Q: The target is a carrier domain-containing protein from Paenibacillus, possibly just one domain of it: MDAVNKIADVIVIKVKQLLEFQEDIDLDEDLIALGLNSMDLMALSVDLEDIFNIDFKPEELLFKNFSSIRKLSGLIEKKMNG

The starting binder is a nanobody: QVQLQESGGGLVQAGGSLRLSCAASGSISIFAYLGWYRQAPGKQRELVAVIVNTVLVYADSVKGRFTISRDNAKNTVYLQMDSLRPEDTAVYYCNADLTVRGDEEYWGQGTQVTVSS

Where do they meet?

A: On a mostly helical face of the target, including Lys6, Asp9, Ile13, Asp50, Ile51 and Met80. The nanobody, numbered sequentially along its chain, uses all three CDR loops and some framework. The structures, and every verdict on whether binding rises, falls or holds, are computed rather than measured. Each step edits the parent sequence, the best design so far.

Q: The first step is V52Y/N95D. Binder Val52 in CDR2 rests on target Ile51 and Phe52, while Asn95 in CDR3 grazes target Lys6. What happens?

A: Predicted binding is much weaker, and no reliable pose emerges. Tyrosine may be too bulky here, but either edit could be responsible.

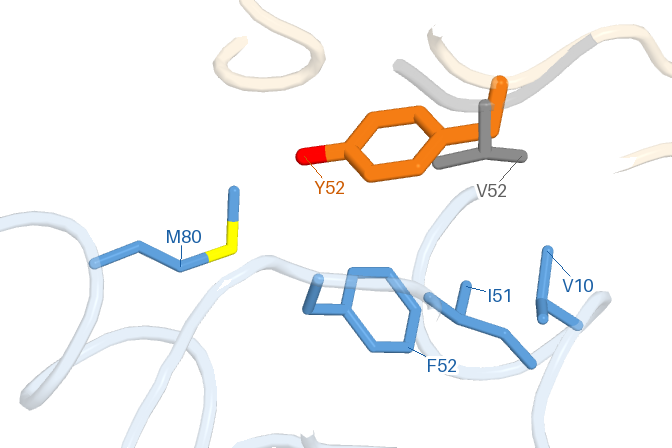
V52Y near target Val10, Ile51, Phe52 and Met80, with the old side chain gray, the new one orange and target residues blue. Throughout, dashed lines are the polar contacts of just the one model drawn; only those that persist from model to model count as bonds in the text.

Q: What about V55K/R101L? Val55 in CDR2 touches target Asp50 and Ile51. Arg101 in CDR3 lies against target Glu77 and hydrogen-bonds to Asn81.

A: Predicted binding is stronger, and this becomes the parent sequence. Lys55 keeps valine's contacts and adds a salt bridge to Asp50, while Leu101 settles against target Ala3, Glu77 and Met80. Charge pairing and hydrophobic packing could each contribute.

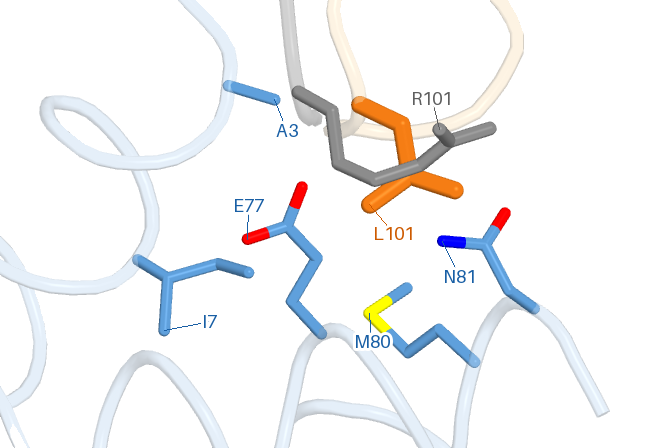
R101L among target Ala3, Ile7, Glu77, Met80 and Asn81.

Q: And A32S, at a CDR1 alanine with no lasting target contact?

A: Predicted binding is essentially unchanged. Serine makes no steady contact either, so its hydroxyl probably has little to offer. Ala32 stays.

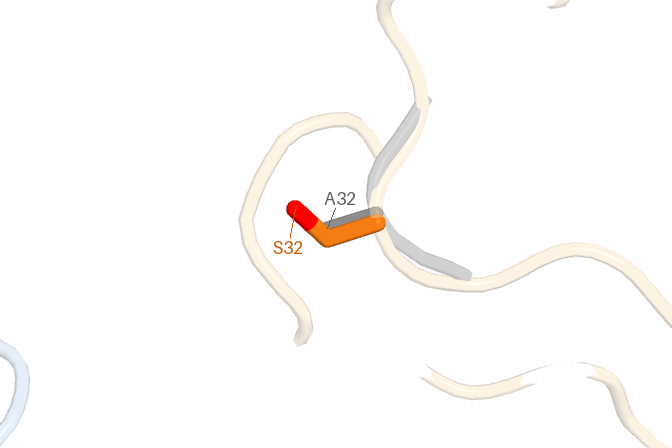
A32S, with no target residue close enough to draw.

Q: K55S replaces the lysine that touches target Ile51 and pairs with Asp50. What follows?

A: The predicted effect is neutral, and Lys55 stays. Serine hydrogen-bonds to Asp50 and still touches Ile51, suggesting that a neutral donor can stand in for the charge.

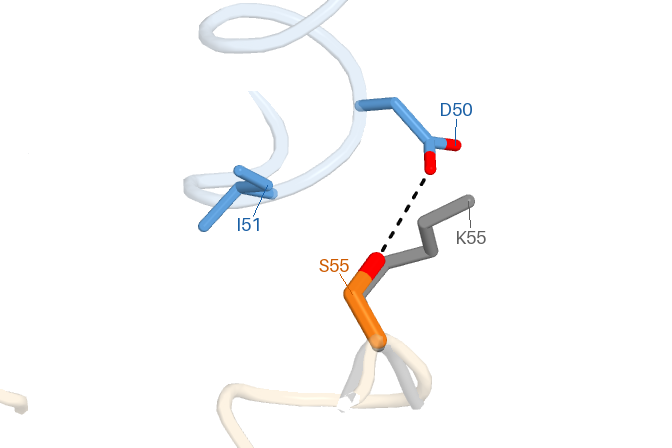
K55S beside target Asp50 and Ile51.

Q: Val57 in CDR2 sits against target Val10 and Ile13. How does V57K fare?

A: Predicted binding is far weaker. Lysine reaches target Asp47 for a salt bridge and touches Ile51, but leaves the valine's partners, and binder Asp60 loses its hydrogen bond to target Gln17. The ion pair apparently cannot repay the lost hydrophobic packing.

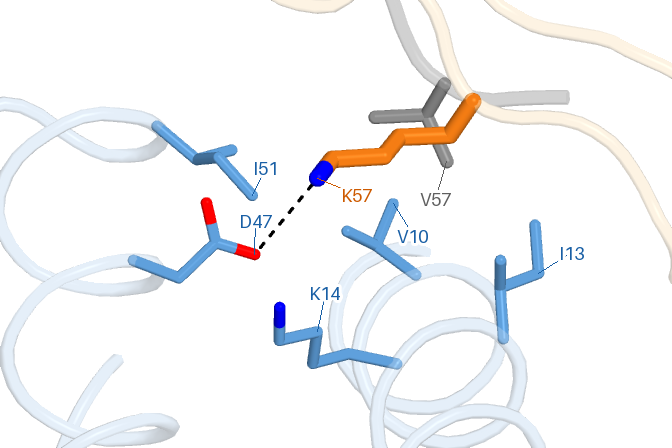
V57K with target Val10, Ile13, Lys14, Asp47 and Ile51.

Q: Next is Y33Q/V100W. Tyr33 in CDR1 leans on target Lys6, and Val100 in CDR3 on target Met80.

A: The predicted effect is strongly negative. Gln33 only brushes Lys6, while Trp100 spreads over target Lys6, Phe52 and Met80. Binder Tyr37 gains contact with Lys6, but the Lys55 salt bridge disappears. The lost ring, the added bulk or both could be the cause.

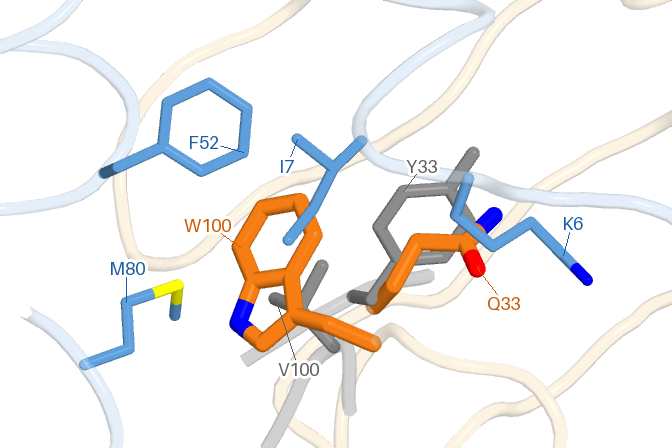
Y33Q/V100W with target Lys6, Ile7, Phe52 and Met80.

Q: Glu105 in CDR3 forms a salt bridge with target Lys6. What does E105T do?

A: Predicted binding holds about level, so glutamate remains. Threonine hydrogen-bonds to Lys6, which seems an adequate substitute.

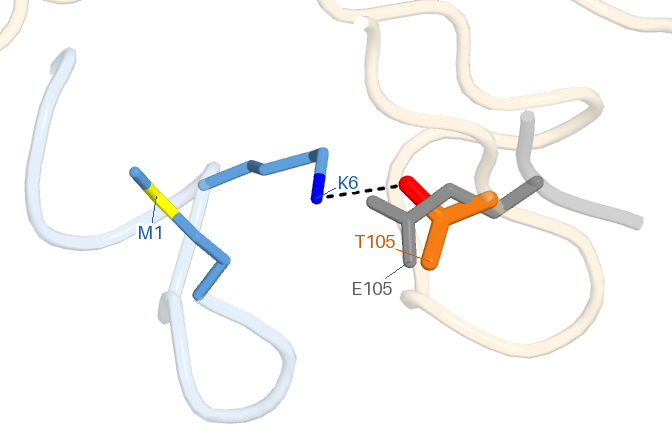
E105T near target Met1 and Lys6.

Q: And E105I, replacing that same salt bridge partner?

A: Here predicted binding is weaker. Isoleucine hardly reaches Lys6. Binder Asn95 gains a hydrogen bond to that lysine, but Asp97 loses its salt bridge to it, and Trp107 leaves target Met1. Compared with threonine, this suggests that position 105 needs a polar group.

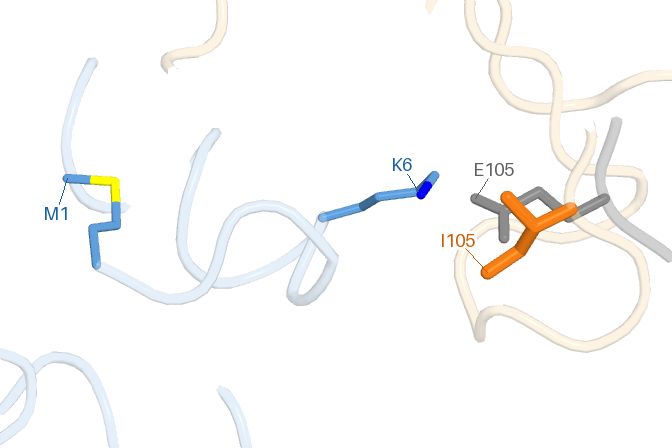
E105I near target Met1 and Lys6.

Q: Y33D puts an acid where the tyrosine meets target Lys6. What is the result?

A: Much weaker predicted binding, with no dependable pose. An acid beside a lysine sounds attractive, but aspartate probably cannot replace the ring's broad packing surface.

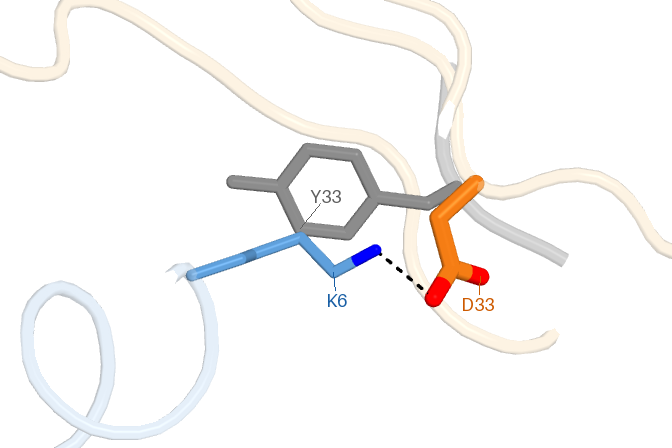
Y33D beside target Lys6.

Q: What if that tyrosine against Lys6 becomes aliphatic, with Y33I?

A: The predicted effect is large and negative. Isoleucine still touches Lys6, and binder Tyr37 and Asn95 gain contacts with it, while Leu101 loses target Met80. Hydrophobicity alone seems insufficient, so the ring's size or flatness may matter.

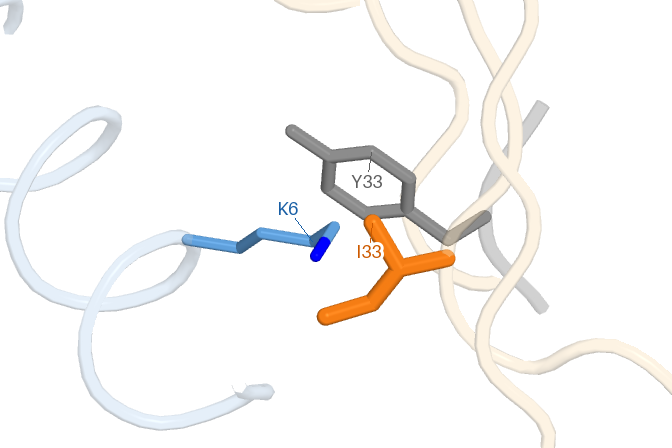
Y33I beside target Lys6.

Q: How about K55T, at the lysine contacting target Asp50 and Ile51?

A: Predicted binding barely moves, and the parent sequence stands. Like serine, threonine hydrogen-bonds to Asp50 and touches Ile51, presumably making up for the salt bridge.

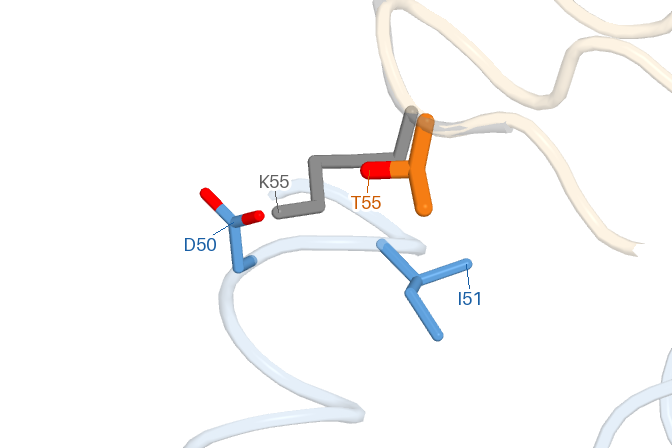
K55T beside target Asp50 and Ile51.

Q: Y33R swaps the ring lying on target Lys6 for a long, basic side chain. How does that go?

A: Predicted binding is far weaker. Arginine packs along Lys6, hydrogen-bonds to its backbone and pairs with target Asp9, but also brings positive charges together. Binder Asn95 gains a hydrogen bond to Lys6, while Asp97 loses its packing there. Repulsion and the missing ring likely outweigh the new bonds.

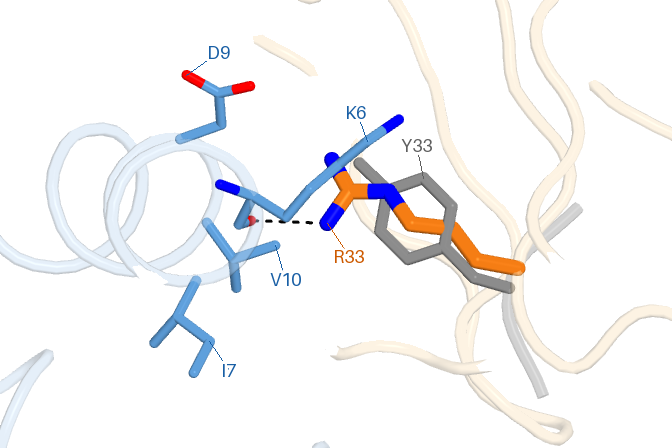
Y33R with target Lys6, Ile7, Asp9 and Val10.

Q: Now Y33D/V100H, changing the binder residues that rest on target Lys6 and Met80, respectively?

A: The predicted effect is sharply negative, and the pose is uncertain. Y33D alone behaves the same way, so this says little about histidine beyond its failing to compensate.

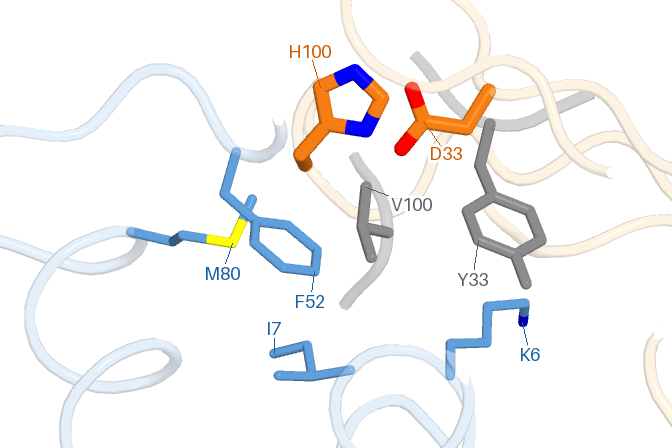
Y33D/V100H laid onto the parent's pose, with target Lys6, Ile7, Phe52 and Met80.

Q: Asp97 in CDR3 lies against target Lys6 and forms a salt bridge with it. What does D97I bring?

A: Predicted binding becomes much weaker. Isoleucine keeps the packing but cannot pair with the charge. Binder Tyr37 and Asn95 gain hydrogen bonds to Lys6, and Tyr37 packs against target Asp9, yet these apparently cannot replace the carboxylate.

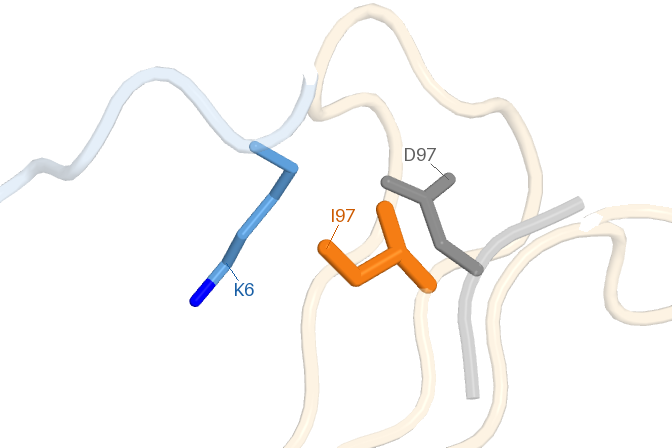
D97I beside target Lys6.

Q: And K55N, again at the lysine next to target Asp50 and Ile51?

A: The predicted effect is negligible, so lysine stays. Asparagine hydrogen-bonds to the backbone of Asp50 and touches Ile51. Elsewhere, binder Asp60 and Trp107 lose contact with target Gln17 and Met1, and Glu105 nears the like-charged target Asp2. Position 55 seems to accept varied hydrogen-bond donors.

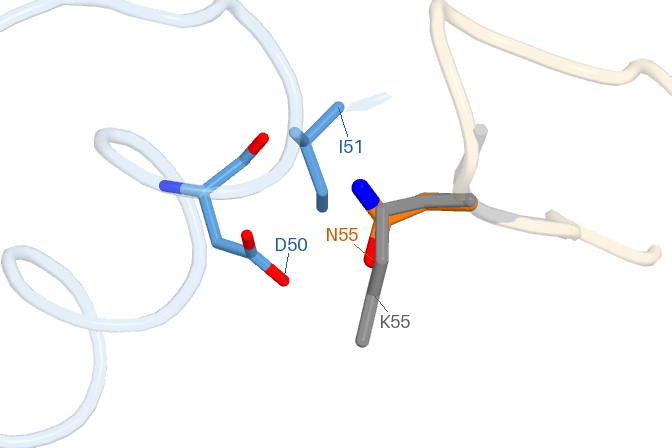
K55N beside target Asp50 and Ile51.

Q: T54G removes a CDR2 side chain that makes no steady target contact. What is the outcome?

A: Predicted binding is stronger, and Gly54 joins the parent sequence. Glycine makes no steady contact either, so contacts don't explain the gain. Its backbone freedom may let the loop turn more easily.

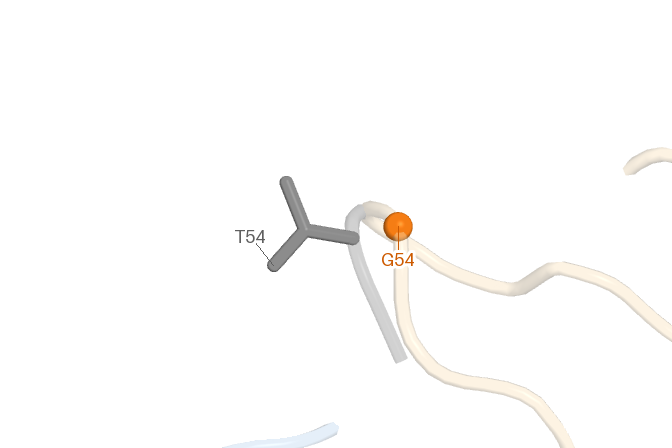
T54G, with no target residue close enough to draw.

Q: Consider Y58W/L101W. Tyr58 in CDR2 hydrogen-bonds through its backbone to target Gln17, and Leu101 touches target Glu77 and Met80.

A: The predicted effect is strongly negative. Trp58 keeps the backbone bond, Trp101 keeps leucine's partners and adds target Asn81, and binder Val100 trades target Phe52 for Ile7. Crowding is possible, but the contacts give no clear explanation and neither edit is isolated.

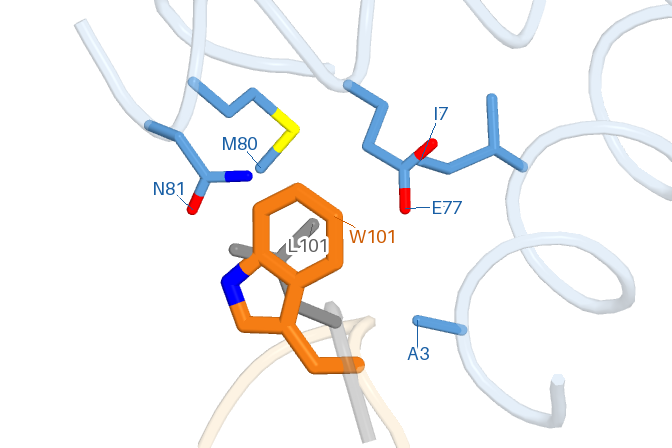
L101W among target Ala3, Ile7, Glu77, Met80 and Asn81.

Q: What does Y33W do to the tyrosine's position against target Lys6?

A: The predicted effect is positive, and Trp33 is carried forward. Tryptophan keeps Lys6 and extends to target Val10, although binder Asp60 loses its hydrogen bond to target Gln17. A broader ring plausibly covers more of this helix, consistent with the predicted losses for aspartate, isoleucine and arginine.

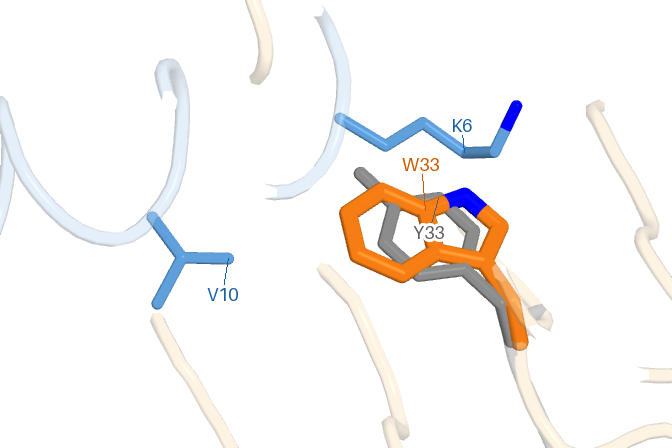
Y33W beside target Lys6 and Val10.

Q: And N53S/L101I? Binder Asn53 in CDR2 hydrogen-bonds to the backbone of target Ile51 and touches the target's own Asn53. Leu101 rests on target Ala3 and Met80.

A: Predicted binding is weaker, so neither edit is kept. Ser53 only skims its neighbors, Ile101 keeps Met80 but loses Ala3, and binder Val57 leaves target Lys14. Shorter reach at either edited position could explain it.

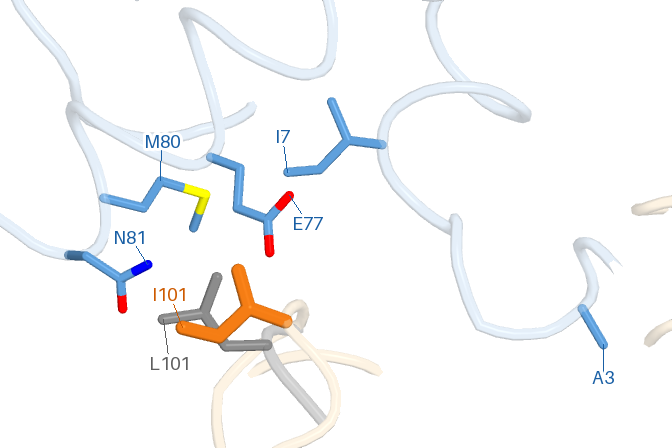
L101I among target Ala3, Ile7, Glu77, Met80 and Asn81.

Q: Which design is best overall?

A: The one carrying Y33W/T54G/V55K/R101L. Its predicted binding is much stronger than the starting design's, and its interface is modelled with confidence.

Its sequence is: QVQLQESGGGLVQAGGSLRLSCAASGSISIFAWLGWYRQAPGKQRELVAVIVNGKLVYADSVKGRFTISRDNAKNTVYLQMDSLRPEDTAVYYCNADLTVLGDEEYWGQGTQVTVSS

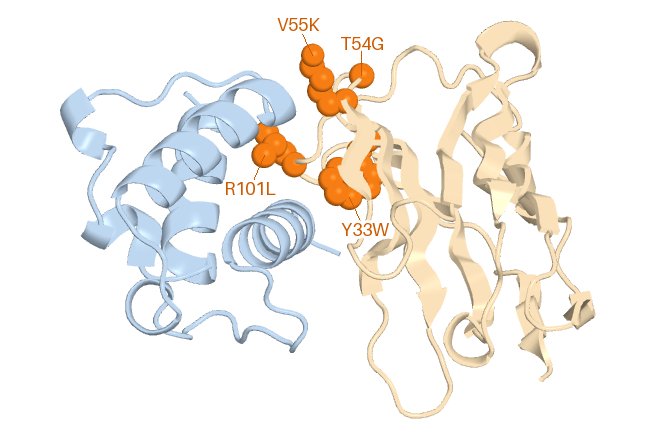
The final complex, with the target pale blue, the binder pale orange and side chains that differ from the start as orange spheres.

Q: What does this target want from a binder?

A: The predictions favor surrounding target Lys6 with a large aromatic ring at binder position 33, preferably tryptophan, an acid at 97, and a polar partner such as glutamate or threonine at 105. They also favor valine at 57, against target Ile13, and glycine at 54. Position 55 accepts lysine, serine, threonine or asparagine beside target Asp50.

The best design also sets Val52 against target Ile51, bonds binder Asn53 to that residue's backbone, and places Val100 and Leu101 on target Met80. Those positions change only in paired edits, so their preferences are less certain.

The predictions argue against aspartate, isoleucine or arginine at 33, isoleucine at 97 or 105, and lysine at 57. More tentatively, they discourage bulky rings at 52, 100 and 101. On this surface, they do not favor buying a salt bridge at the cost of aromatic or hydrophobic packing.